User: What is the target?

Expert: It is tRNA(adenine(34)) deaminase from Haloarcula, or possibly one domain of it, an enzyme that converts adenosine to inosine in tRNA.

User: Here are the sequences.

Target: MPVSAFDEFDHEAHMQRAFERARAAVDRSDRPFGSVLVRDDEIVMEASNRVRTESDVRRHPELQLAHRAMRECDSDEPAEIVLYTSTEPCPMCAGGLRYAGLGKVVYSVSSEEMNRFSGHEVSVRSGQILSGVTEVVGPICQ

Starting binder: MSSSSSFTKRAVAFSIELILEEVKANGGTIPEESVEEALDRLLERYGLVDDPEVRKLAEQAKKAARERGR

What is the site like?

Expert: It is mostly helices and loops, mixing hydrophobic and charged side chains. All structures and binding outcomes here are computed, and none is measured. Each binder mutant is compared with the template, the best design so far.

User: What does glutamate 17 to asparagine do?

Expert: The starting binder has no reliable pose, so Glu17, in its first helix, has no known partner. Computed binding stays level, and the placement remains uncertain.

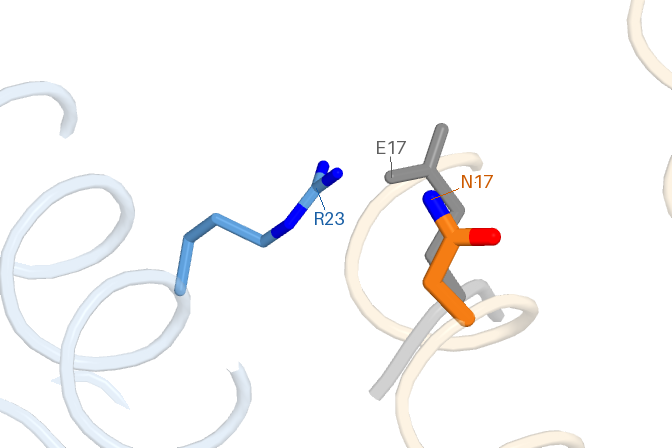
Glutamate 17 to asparagine near target Arg23, with the old side chain gray, the new one orange and target residues blue. Each close-up shows one of several predicted models, with close polar atoms joined by dashes; the text follows the consensus of the predictions, so the two can differ.

User: And glutamate 22 to glycine?

Expert: Glu22, in the same helix, also lacks defined contacts. The mutant is inferior by the score and still has no settled pose. Glycine may weaken the helix.

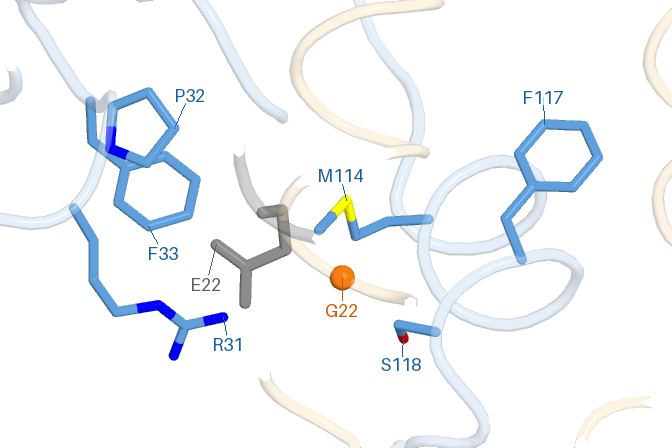
Glutamate 22 to glycine, with target Arg31, Met114 and Phe117.

User: What about asparagine 26 to proline, leucine 39 to glutamate and leucine 42 to isoleucine?

Expert: Asn26 is in the first helix and both leucines in the second, all without known partners. The set is predicted to be tolerated, but no dependable pose emerges to explain why.

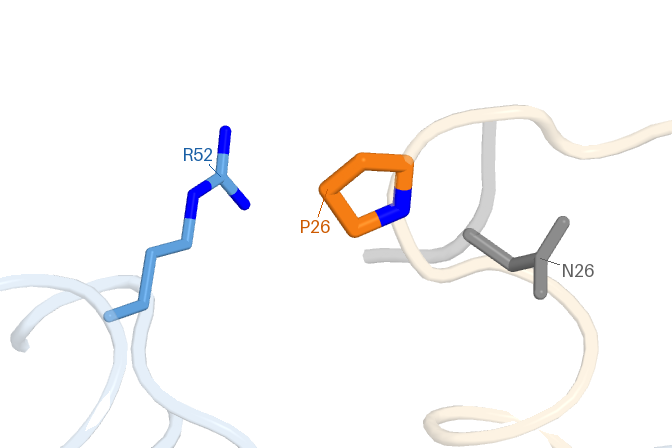
Asparagine 26 to proline near target Arg52, with the old binder laid onto the new pose.

User: Alanine 11 to asparagine, serine 15 to lysine and glycine 28 to valine?

Expert: Ala11 and Ser15 are in the first helix and Gly28 in a loop, none with established contacts. Computed binding goes up, and this mutant becomes the template. A pose now appears, with Asn11 hydrogen bonding to target Ser108 and touching Phe19 and Cys141. Lys15 lies against target Val109 and forms a salt bridge with Glu113, while Val28 has no consistent partner. The polar pairs may fix the helix in place, though no single mutation can be credited.

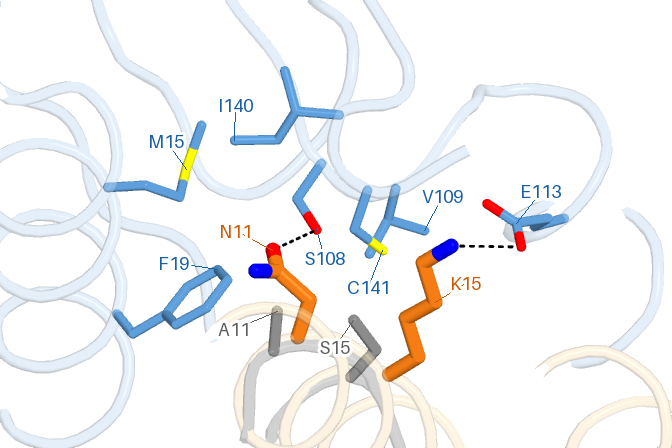
Alanine 11 to asparagine and serine 15 to lysine, with target Ser108, Val109, Glu113 and Cys141.

User: How does isoleucine 19 to methionine fare?

Expert: Ile19, in the first helix, rests on target Phe117. Predicted binding hardly moves, so the template stays. Methionine reaches the same ring, suggesting that either hydrophobic side chain serves.

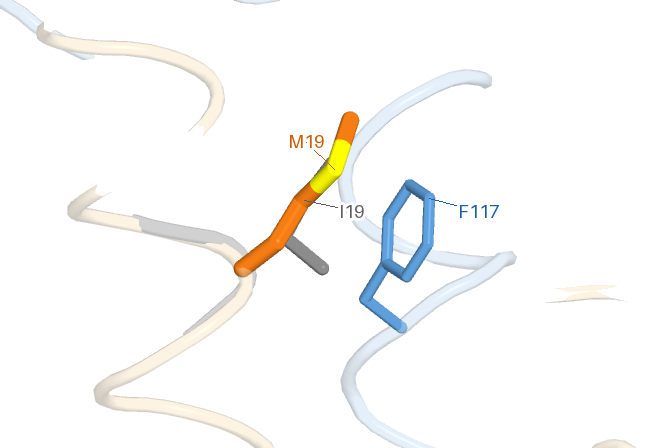
Isoleucine 19 to methionine, with target Phe117.

User: Isoleucine 19 to valine, asparagine 26 to valine and valine 35 to proline?

Expert: Ile19 sits on target Phe117, which Val35 grazes from the second helix, and Asn26 brushes target Arg31 and Ser118. The predicted loss is large, and the pose becomes unreliable. Proline may disrupt the second helix and the shorter Val19 may pack less well, but their effects cannot be separated.

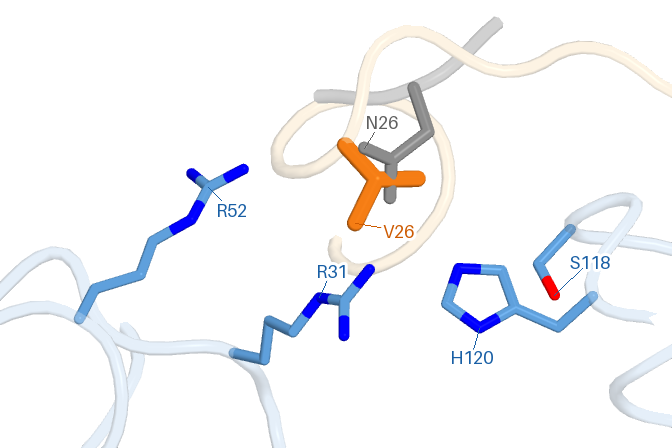
Asparagine 26 to valine, with target Arg31, Arg52 and Ser118.

User: What happens with glutamate 17 to methionine?

Expert: Glu17 forms a salt bridge with target Arg23. The mutant is about equal by the score and is not kept. Methionine lies against target Arg23 and Val26, so packing may make up for the lost charge pair.

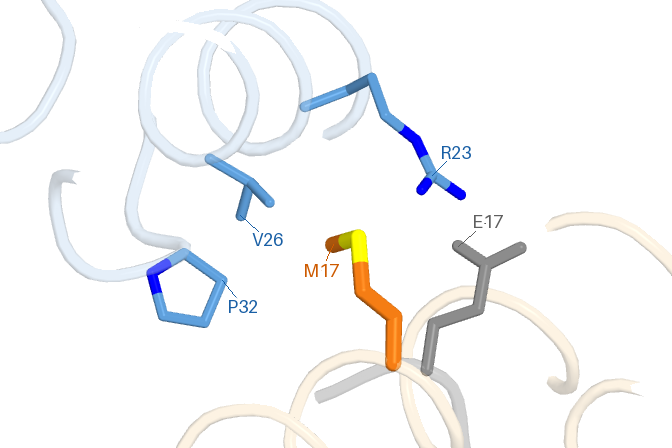
Glutamate 17 to methionine, with target Arg23 and Val26.

User: And serine 3 to tyrosine?

Expert: Ser3, in the binder's opening loop, makes no lasting target contact. The mutation is predicted to boost binding greatly, giving a new template. Tyr3 lies against target Glu12, Ile140 and Cys141. Binder Ser4 and Arg45 gain hydrogen bonds to target Glu12 and Gln142 respectively, although Asn11 leaves target Phe19. The large ring probably anchors a loose end by covering surface that serine cannot reach.

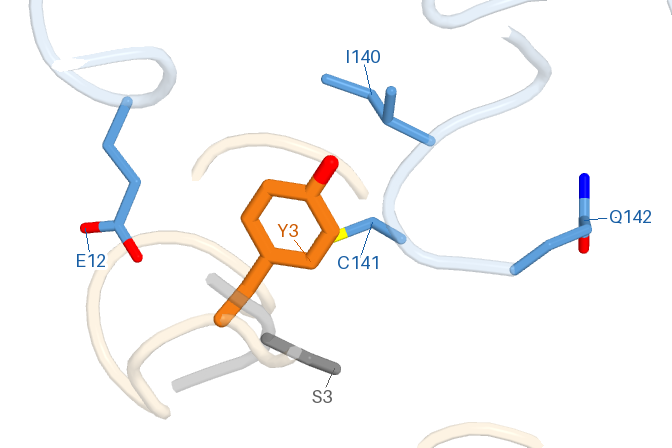
Serine 3 to tyrosine, with target Glu12, Ile140 and Cys141.

User: Serine 2 to aspartate, asparagine 11 to proline and leucine 18 to asparagine?

Expert: Ser2 skims target Glu12. Asn11 bonds to target Ser108 and touches Cys141, while Leu18, in the first helix, meets target Val109 and Met114. Computed binding goes down sharply, leaving no trustworthy pose. Each could contribute: aspartate may repel Glu12, proline strains helices, and asparagine suits a hydrophobic patch poorly.

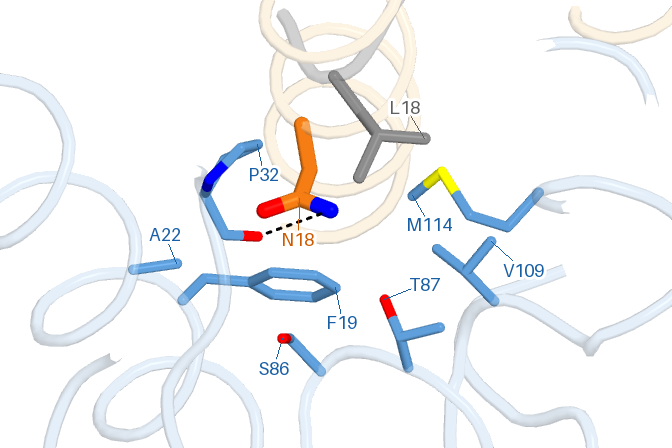
Leucine 18 to asparagine, with target Val109 and Met114.

User: What about glutamate 21 to arginine, alanine 25 to glutamine and isoleucine 30 to leucine?

Expert: From the first helix, Glu21 contacts target Val26 and Pro32, and Ala25 grazes Arg52. Ile30, in the connecting loop, brushes target Arg116, Phe117 and Gly119. The combination is predicted to diminish binding. Arg21 keeps only target Val26, Gln25 makes glancing contacts, and Leu30 settles on target Phe117 and Gly119. Binder Thr29 loses its hydrogen bond to the backbone of target Ser118. The loop may shift, or the added positive charge may suit this arginine-rich region badly.

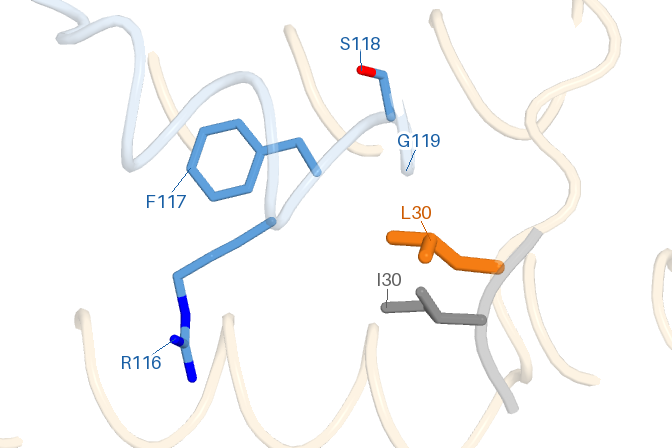
Isoleucine 30 to leucine, with target Arg116, Phe117 and Gly119.

User: Glutamate 22 to threonine?

Expert: Glu22 pairs with target Arg31 and leans on Met114. There is no clear predicted gain or loss, and the template stands. Threonine touches target Ser118 instead, so the salt bridge seems dispensable.

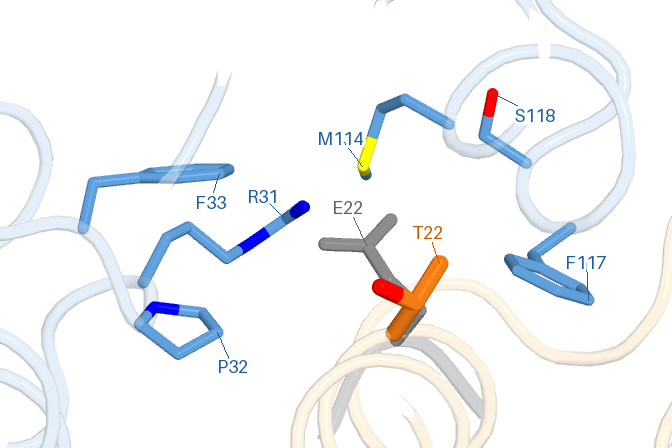
Glutamate 22 to threonine, with target Arg31, Met114 and Ser118.

User: How about phenylalanine 14 to methionine?

Expert: Phe14, in the first helix, nestles among target Phe19, Ala22, Ser86 and Val109. This mutation is predicted to be damaging. Methionine retains only Phe19, and nearby contacts rearrange, with binder Leu18 leaving target Met114. A flexible chain probably fills this pocket less well than a broad ring.

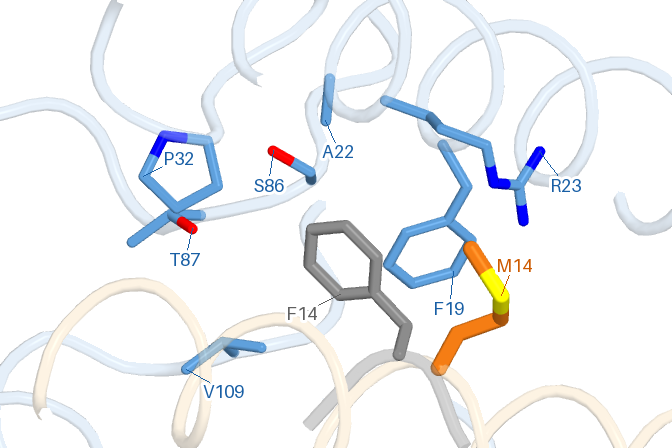
Phenylalanine 14 to methionine, with target Phe19, Ala22, Ser86 and Val109.

User: And alanine 38 to aspartate?

Expert: Ala38, in the second helix, has no regular target partner. The mutant is superior by the score and becomes the template. Asp38 forms a salt bridge with target Arg116 and touches Phe117. Binder Ile30 now rests on Arg116, and Thr29 switches its hydrogen bond from the backbone of target Ser118 to that of Arg116. The charge pair plausibly secures the second helix and adjoining loop.

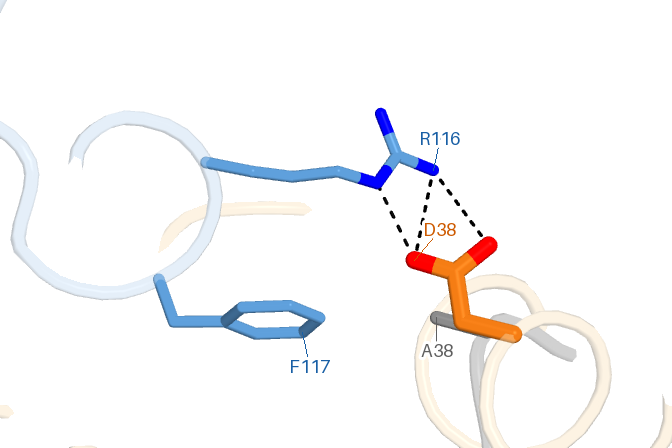
Alanine 38 to aspartate, with target Arg116 and Phe117.

User: Serine 34 to glutamate?

Expert: Ser34, in the second helix, only brushes target Arg116. Computed binding is essentially unchanged, so the mutation is dropped. Glu34 does form a salt bridge with Arg116, but perhaps adds little because binder Asp38 already pairs with it.

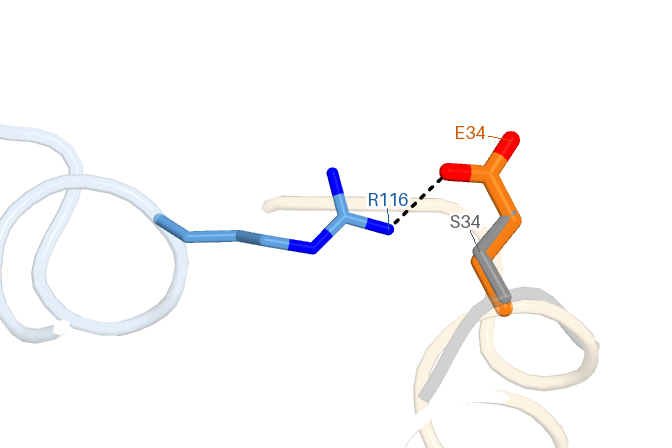
Serine 34 to glutamate, with target Arg116.

User: What does phenylalanine 14 to glutamate do?

Expert: Phe14 occupies the pocket of target Phe19, Ala22, Ser86 and Val109. The result is a large predicted loss. Glutamate keeps Phe19 and pairs with target Arg23 but gives up the rest, and binder Leu18 loses target Val109. A salt bridge apparently cannot replace the ring, and charge seems to suit this mostly nonpolar pocket even less than methionine does.

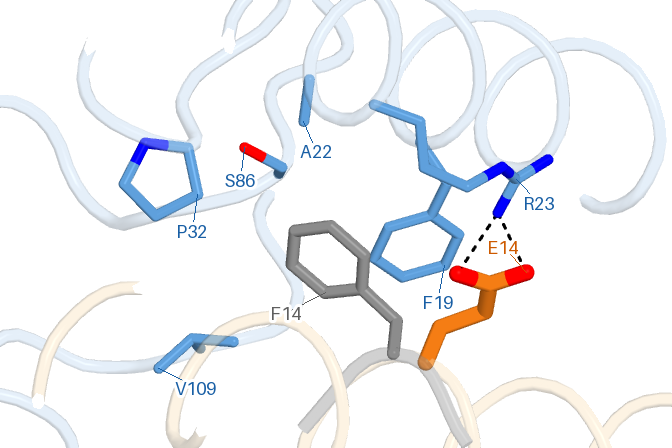
Phenylalanine 14 to glutamate, with target Phe19, Arg23 and Val109.

User: Asparagine 11 to leucine, glutamate 17 to asparagine and glutamate 22 to valine?

Expert: Asn11 bonds to target Ser108 and touches Cys141. Glu17 pairs with target Arg23, and Glu22 with Arg31 while contacting Met114 and Phe117. Computed binding goes down. Leu11 meets target Phe19 and Cys141, Val22 meets Phe117 and Ser118, and Asn17 has no stable partner. Each salt bridge looks replaceable in earlier mutants, so the cost may come from losing both, or from losing the bond to Ser108.

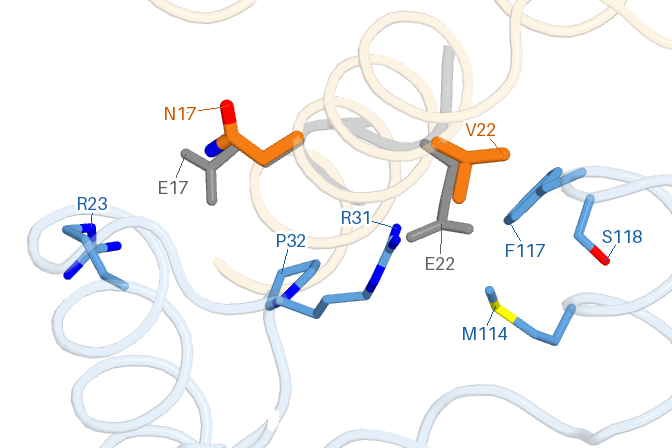
Glutamate 22 to valine and glutamate 17 to asparagine, with target Arg23, Arg31 and Phe117.

User: And alanine 25 to methionine?

Expert: Ala25 holds no persistent contact in this template. The mutation is predicted to be tolerated, without enough benefit to keep. Met25 reaches target Arg31, but losses elsewhere, including binder Glu21 against target Pro32, may offset that.

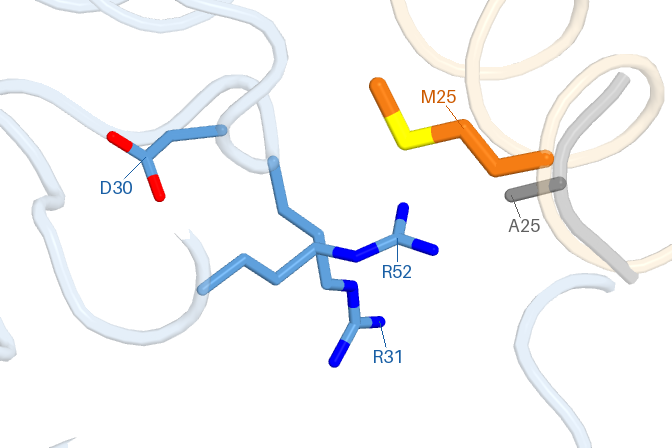
Alanine 25 to methionine, with target Asp30, Arg31 and Arg52.

User: Which design is best overall?

Expert: It is the one carrying Tyr3, Asn11, Lys15, Val28 and Asp38. It is far superior to the start in predicted binding, and its modelled interface is confident.

Final binder: MSYSSSFTKRNVAFKIELILEEVKANGVTIPEESVEEDLDRLLERYGLVDDPEVRKLAEQAKKAARERGR

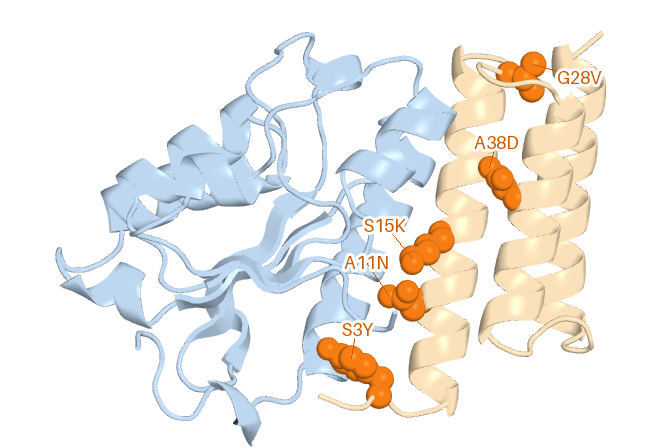
The whole final complex, with the target pale blue, the binder pale orange and side chains that differ from the start as orange spheres.

User: What does this target want from a binder?

Expert: The predictions favor a helix with an aromatic ring at binder position 14, in the pocket by target Phe19 and Val109. Binder Phe7 and Leu18 add packing on either side, though neither is varied alone. They also favor tyrosine at 3 against target Ile140 and Cys141, an acid at 38 facing target Arg116, and a hydrophobic residue at 19 on target Phe117. Binder Asn11 and Lys15 supply polar partners for target Ser108 and Glu113, with support only as part of a group.

Binder positions 17, 22, 25 and 34 allow some variation, and a second acid for target Arg116 brings no clear predicted gain. The predictions argue against methionine or glutamate at 14 and glycine at 22. Less certainly, they disfavor proline at 11 or 35, a polar residue at 18, and removing several polar contacts at once.